Student: A tryptophan on a target helix sits among several side chains of this nanobody. What are the two proteins? Here are their sequences.

Target: MASTGLDVWDKTIQTTNAWLMDVMEETGADRRLAWHALGAVLRTMRDRIPAELAAHLGAQLPLLVRGAFYDQHRPSRRPEDYRSLGEFQERVAAQMRDAKPVDTRLAILGVFQTLERHVEPGQLDKVVDALPFEVRALWPSRADGDRETARGEATRGV

Starting nanobody: QWQLVESGGGLVQAGGSLRLSCTASGFTFGELASGWYRQTAGNEREWVAFIIPNGETYYADSVKGRFTISRDNAKNTVYLQMNSLKPEDTAVYYCATSIFIDRLLGTYWGQGTPVTVSS

The predicted pose of the binder on its target:
Amino acid sequence: MASTGLDVWDKTIQTTNAWLMDVMEETGADRRLAWHALGAVLRTMRDRIPAELAAHLGAQLPLLVRGAFYDQHRPSRRPEDYRSLGEFQERVAAQMRDAKPVDTRLAILGVFQTLERHVEPGQLDKVVDALPFEVRALWPSRADGDRETARGEATRGV
Amino acid sequence: QWQLVESGGGLVQAGGSLRLSCTASGFTFGELASGWYRQTAGNEREWVAFIIPNGETYYADSVKGRFTISRDNAKNTVYLQMNSLKPEDTAVYYCATSIFIDRLLGTYWGQGTPVTVSS
Repeated sequence: MASTGLDVWDKTIQTTNAWLMDVMEETGADRRLAWHALGAVLRTMRDRIPAELAAHLGAQLPLLVRGAFYDQHRPSRRPEDYRSLGEFQERVAAQMRDAKPVDTRLAILGVFQTLERHVEPGQLDKVVDALPFEVRALWPSRADGDRETARGEATRGV
Repeated sequence: QWQLVESGGGLVQAGGSLRLSCTASGFTFGELASGWYRQTAGNEREWVAFIIPNGETYYADSVKGRFTISRDNAKNTVYLQMNSLKPEDTAVYYCATSIFIDRLLGTYWGQGTPVTVSS
């Protein structure tokens, strides 16, 4: 038997490391911290969006990431009703472990950037639309428009 | 010090069953993937089964329907129930886990437990 193709185990490790590198690029975190950030952000999103959208998002995740995404999932519970960025950040921070102090906002942005690189755009748009306005505004594809609306002409001075 | 300790291997007649166990010490299963590989003489190791954090399981085609992987987080142990064993299942079976080794997500291996299936 040739080993020219990665088996399922090796492939999910390789793919997961690629996602972790994307998160690390945005945050400066090591891989362990990036792993906890990835899981924390994904589970916080999972718990806020309708179950159908969570299932569609989960189907696009590497197997290890999908395992973290569904960890502790109770699908019969109603979605959480948090609305503010602060509430989102608090939930993410509560799930992070083994951390040096981490800028929770940078961790969130790094995960959002990673999702935009790897998840099919049409499906991701549906997931993002289901998030509260302040959380949607952080998404890279949404940030310039939403920041401009909230702050007026902020992008002109860059 | 990290260890993976396999047990449950041995000699069994075709059609028989064995249950392999793998207990971790120095770290805990459950946050990443764990599973089993096997190796026959002269060949590369091949994956057999693994289980991911949410409990989903994956099997090589050659063992589907005959083998069952499970995990008991309270005992920090992963199991492989092997039923309807065939002579071609003869191999050294290795417990494997994905863990962070320093700064990398990688695979940590047990020492292996031999299984011989006689016809």

Tutor: The target is a DUF2267 domain-containing protein from Alphaproteobacteria, and the binder is a single antibody domain. That tryptophan is target Trp9, numbering each chain sequentially rather than by an antibody scheme. Every structure and outcome here comes from a computational prediction, with no laboratory measurement behind it.

Student: Binder Ser98, in CDR3, lies against target Trp9. What does S98A do?

Tutor: Predicted binding is improved, and this mutant becomes the parent. Alanine keeps the Trp9 contact, and a small nonpolar group probably suits the ring better than a hydroxyl does.

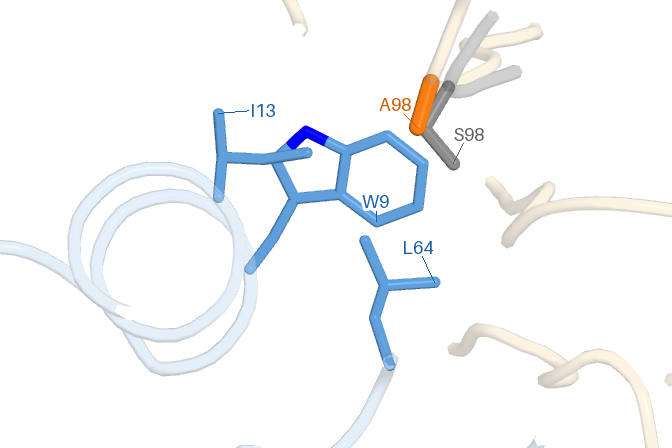
S98A near target Trp9, Ile13 and Leu64, with the old side chain gray, the new one orange and target residues blue. The close-ups each come from a single predicted structure, whose polar contacts are dashed; the discussion ignores those that don't recur across predictions.

Student: Phe100 in CDR3 touches target Leu20, Arg31, Arg32 and Trp35. How about F100Y?

Tutor: Computed binding goes down, so Phe100 stays. Tyrosine still meets Arg31 and gains a hydrogen bond to Trp35, but loses Leu20 and Arg32. Accommodating the hydroxyl may pull the ring from a better fit.

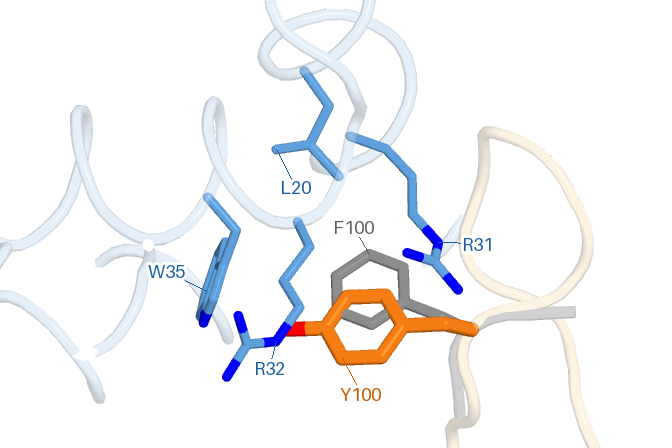
F100Y beside target Leu20, Arg31, Arg32 and Trp35.

Student: Binder Leu105 rests against target Ile13, Thr16 and Leu20, with a backbone hydrogen bond to Asn17. What happens with L105E?

Tutor: Predicted binding is sharply reduced, and leucine is kept. The mutant cannot be placed reliably on the target, so its contacts are unknown. Burying a charge against this largely nonpolar helix face is probably costly.

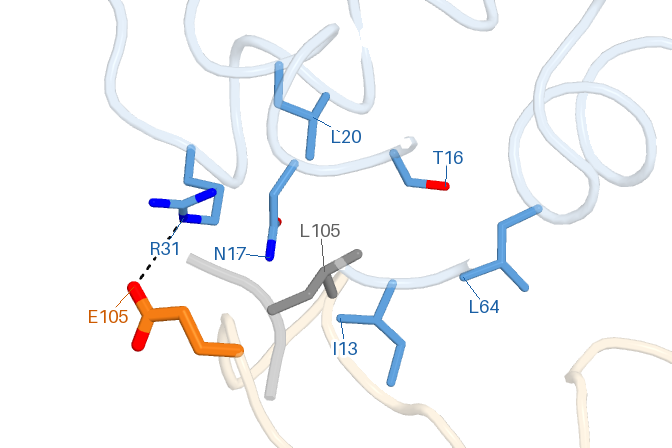
L105E with target Ile13, Thr16, Asn17, Leu20, Arg31 and Leu64.

Student: In CDR2, Pro53 contacts target Leu64 and Gly67. And P53R?

Tutor: Computed binding goes up greatly, making this the parent. Arginine lies along target Gly67 and Ala68 and forms a salt bridge with Asp71. That pairing seems to outweigh the nearby positive charge of target Arg43.

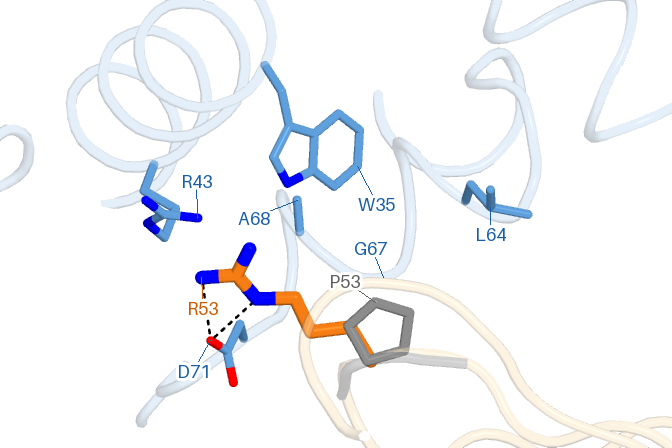
P53R among target Trp35, Arg43, Leu64, Gly67, Ala68 and Asp71.

Student: Arg103 in CDR3 touches target Met24, and its backbone hydrogen-bonds to target Arg31. What does R103D give?

Tutor: Predicted binding is improved, and the substitution carries forward. Aspartate keeps that bond and adds one to Arg31's backbone, although it sits near the similarly charged target Asp30. Elsewhere, binder Glu31 and Glu56 gain salt bridges to target Arg32 and Arg66, while some CDR3 contacts disappear. Removing a positive charge beside the target's arginines may be what helps.

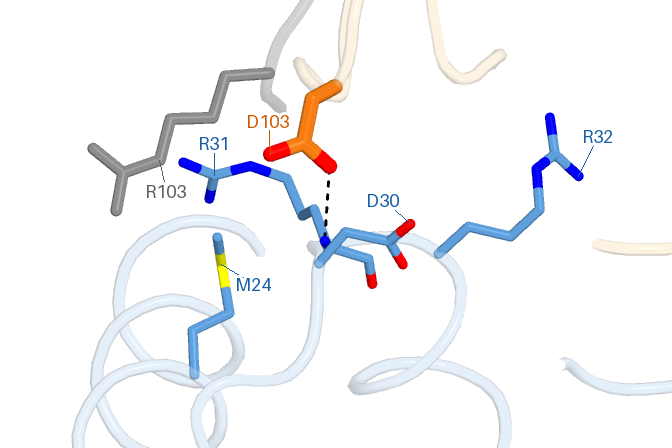
R103D near target Met24, Asp30, Arg31 and Arg32.

Student: Ser34 in CDR1 only grazes target Trp9. What about S34F?

Tutor: Computed binding goes down, and the parent stands. Phenylalanine hardly reaches Trp9 either. Despite some new contacts elsewhere, binder Glu31 loses its hold on target Arg32 and Trp35, suggesting that the bulk displaces CDR1.

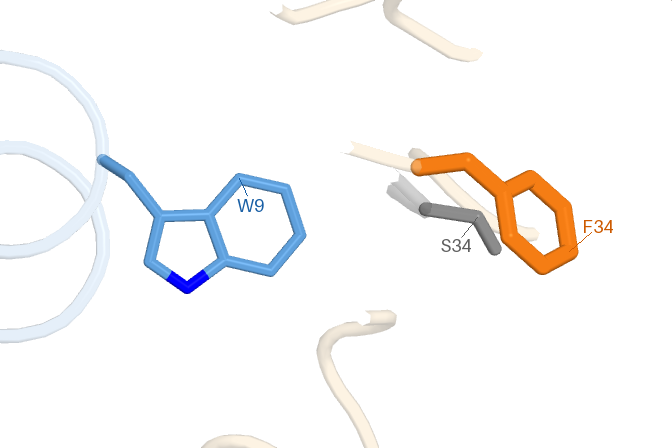
S34F beside target Trp9.

Student: Leu104 in CDR3 has only marginal contact with target Arg31. Does L104I matter?

Tutor: Predicted binding is essentially unchanged, so leucine stays. Isoleucine is just as peripheral, which probably explains the tolerance.

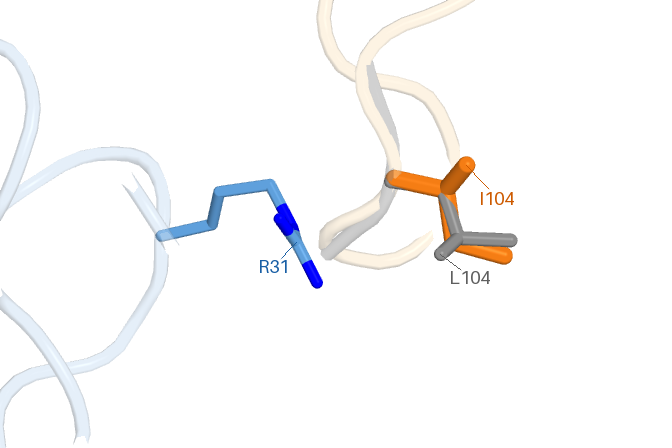
L104I beside target Arg31.

Student: Phe50 in CDR2 meets target Val8, Trp9 and Leu63. How does F50L fare?

Tutor: Computed binding holds about level, and the parent keeps phenylalanine. Leucine retains only Trp9, but binder Ile52 now reaches target Arg66 and binder Ala96 reaches Trp9, perhaps compensating.

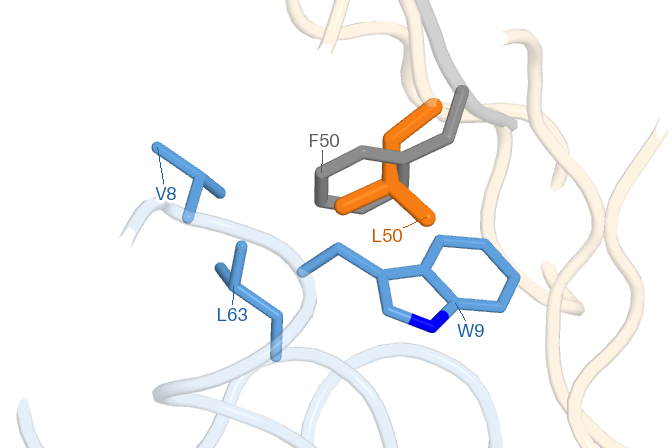
F50L with target Val8, Trp9 and Leu63.

Student: Binder Asp103 sits against target Asp30 and hydrogen-bonds with target Arg31. What follows from D103N?

Tutor: Predicted binding is about the same, and Asp103 remains. Asparagine keeps just the bond from its own backbone to Arg31. A negative charge thus seems unnecessary, which fits the idea that the earlier gain comes from removing arginine.

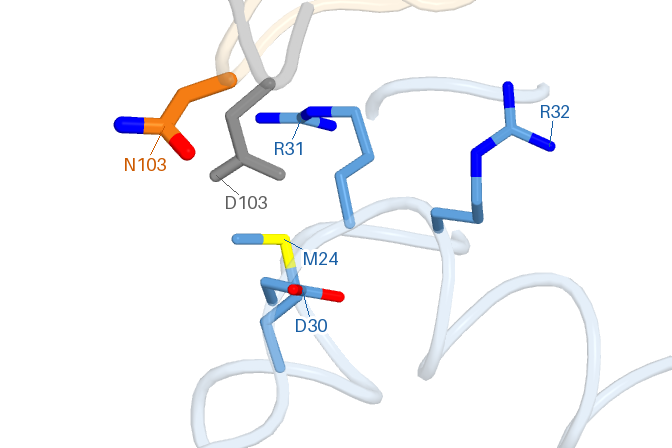
D103N near target Met24, Asp30, Arg31 and Arg32.

Student: Binder Arg53 runs past target Gly67 and Ala68 to pair with Asp71. What about R53I?

Tutor: Computed binding goes down, so arginine stays. Isoleucine touches Gly67 and Asp71 but cannot form a salt bridge, and binder Glu31 loses target Trp35. With both proline and isoleucine behind arginine, the charge pair looks valuable.

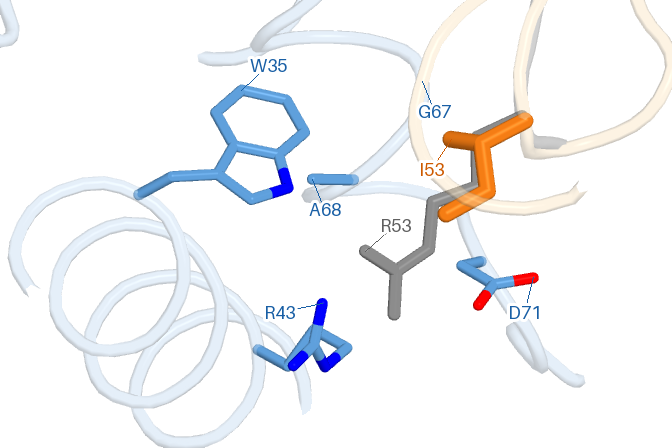
R53I among target Trp35, Arg43, Gly67, Ala68 and Asp71.

Student: Leu32 in CDR1 leans on target Trp35. What does L32W do?

Tutor: Predicted binding is reduced, and the mutant is set aside. The new ring still touches Trp35, and CDR3 gains contacts, but binder Glu31 loses both target Arg32 and Trp35. The larger residue may crowd out its neighbor.

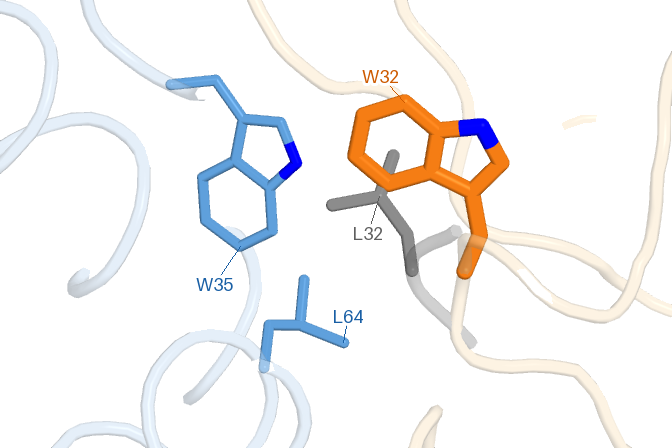
L32W with target Trp35 and Leu64.

Student: Back at binder Ser34, on the fringe of target Trp9, how does S34W do?

Tutor: Computed binding goes down, leaving serine in place. Tryptophan scarcely contacts Trp9, and binder Glu31 loses the same partners as with phenylalanine. Both results suggest that a large ring here disturbs the loop.

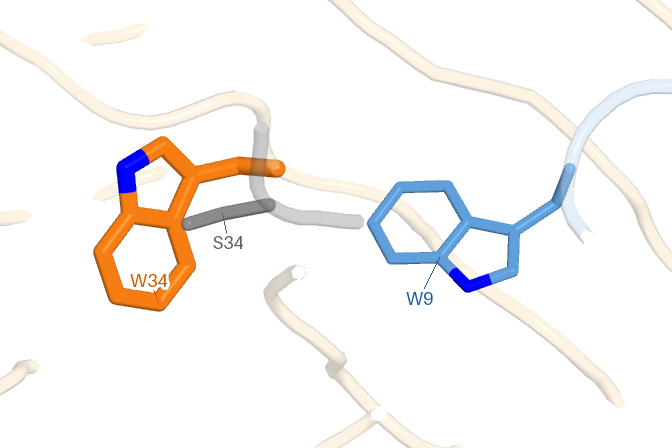
S34W beside target Trp9.

Student: In this parent, binder Leu105 contacts target Ile13, Thr16 and Asn17. And L105I?

Tutor: Predicted binding is effectively unchanged, so Leu105 is retained. Isoleucine keeps Ile13, Thr16 and the backbone bond to Asn17, and reaches target Leu20 and Leu64, while binder Phe100 loses Leu20. Given the glutamate result, nonpolar character appears to matter more than exact shape.

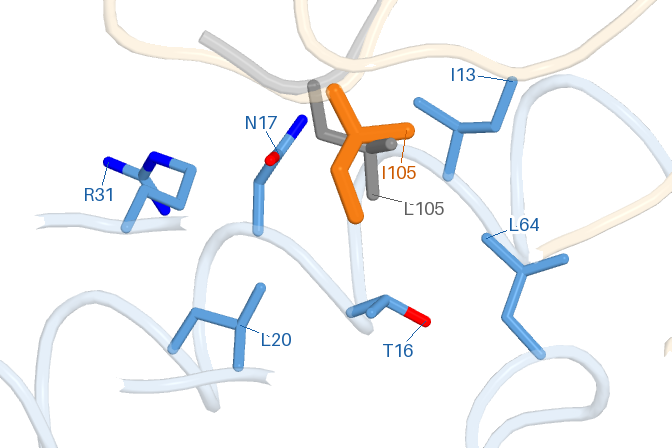
L105I with target Ile13, Thr16, Asn17, Leu20, Arg31 and Leu64.

Student: Gly106 in CDR3 just brushes target Ile13. What comes of G106S?

Tutor: Computed binding stays much the same, and glycine is kept. Serine makes no consistent contact with the target, so it probably has little to add or disrupt.

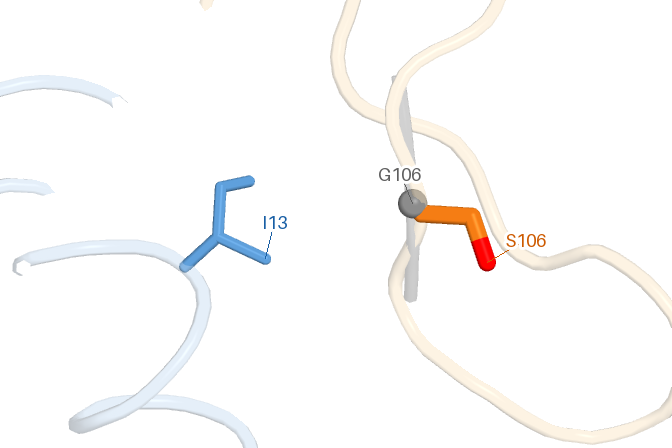
G106S beside target Ile13.

Student: Binder Gly35, in CDR1, makes little contact with target Trp9. What about G35W?

Tutor: Computed binding goes down steeply, and Gly35 stays. The added ring does meet Trp9, but the binder's framework Tyr37 loses both Trp9 and its hydrogen bond to target Asp7. Binder Glu31 also loses its hydrogen bond to target Trp35. Glycine probably leaves the room Trp9 needs to settle against the framework.

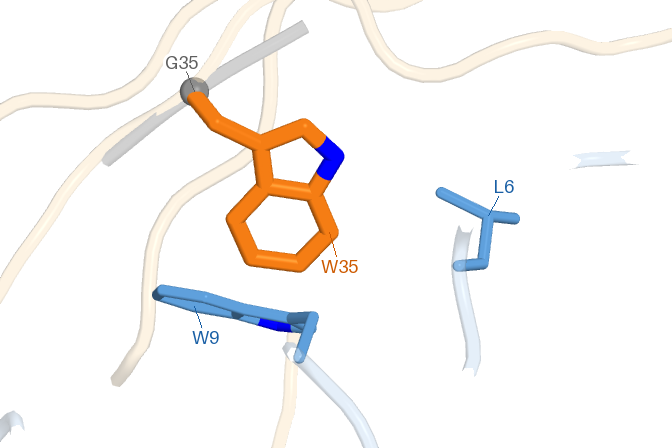
G35W near target Leu6 and Trp9.

Student: Binder Ala98 touches target Trp9. How does A98L turn out?

Tutor: Predicted binding is reduced, so alanine remains. Leucine reaches target Ile13 and Leu64 as well as Trp9, yet binder Leu105 loses its bond to Asn17, Phe100 loses Leu20, and Glu31 loses its bond to Trp35. The extra bulk may wedge the surfaces apart, so the position seems to prefer something both small and nonpolar.

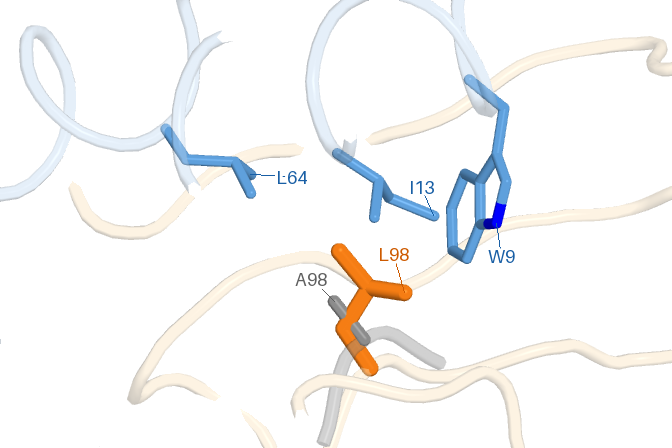
A98L with target Trp9, Ile13 and Leu64.

Student: Which design comes out best overall?

Tutor: The one carrying S98A/P53R/R103D, whose predicted binding is greatly improved over the start and whose interface is modelled with confidence.

Its sequence: QWQLVESGGGLVQAGGSLRLSCTASGFTFGELASGWYRQTAGNEREWVAFIIRNGETYYADSVKGRFTISRDNAKNTVYLQMNSLKPEDTAVYYCATAIFIDDLLGTYWGQGTPVTVSS

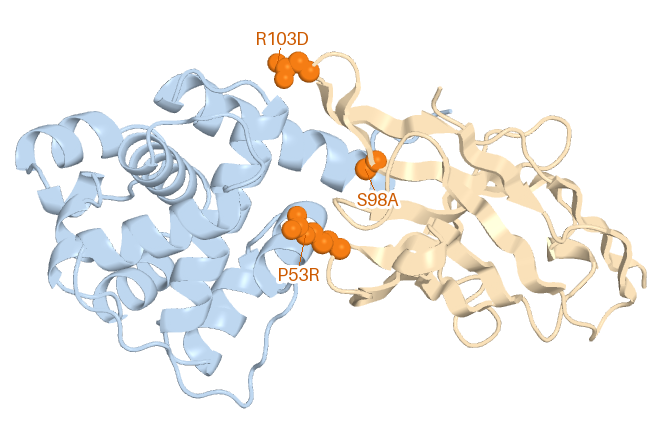
The final complex, with the target pale blue, the binder pale orange and the S98A/P53R/R103D side chains as orange spheres.

Student: So what does this target want from a binder?

Tutor: The predictions favor a pocket for target Trp9, lined by binder Ala33, Tyr37, Phe50, Ala98 and Thr107, with glycine at 35 leaving space. Alanine does best of the residues tried at 98, while leucine can stand in at 50.

In CDR3, they favor phenylalanine over tyrosine at 100, leucine or isoleucine at 105 against target Ile13 and Thr16, and aspartate or asparagine over arginine at 103. Positions 104 and 106 tolerate the modest changes tried. Around the nonpolar center, they favor complementary charges, above all binder Arg53 with target Asp71. Binder Glu31 and Glu56 also pair with target Arg32 and Arg66, though no substitution tests those pairs directly.

The things to avoid are a negative charge at binder position 105 and added bulk at 32, 34, 35 or 98. In these models, a larger side chain there can create contacts while costing the interface others it already has.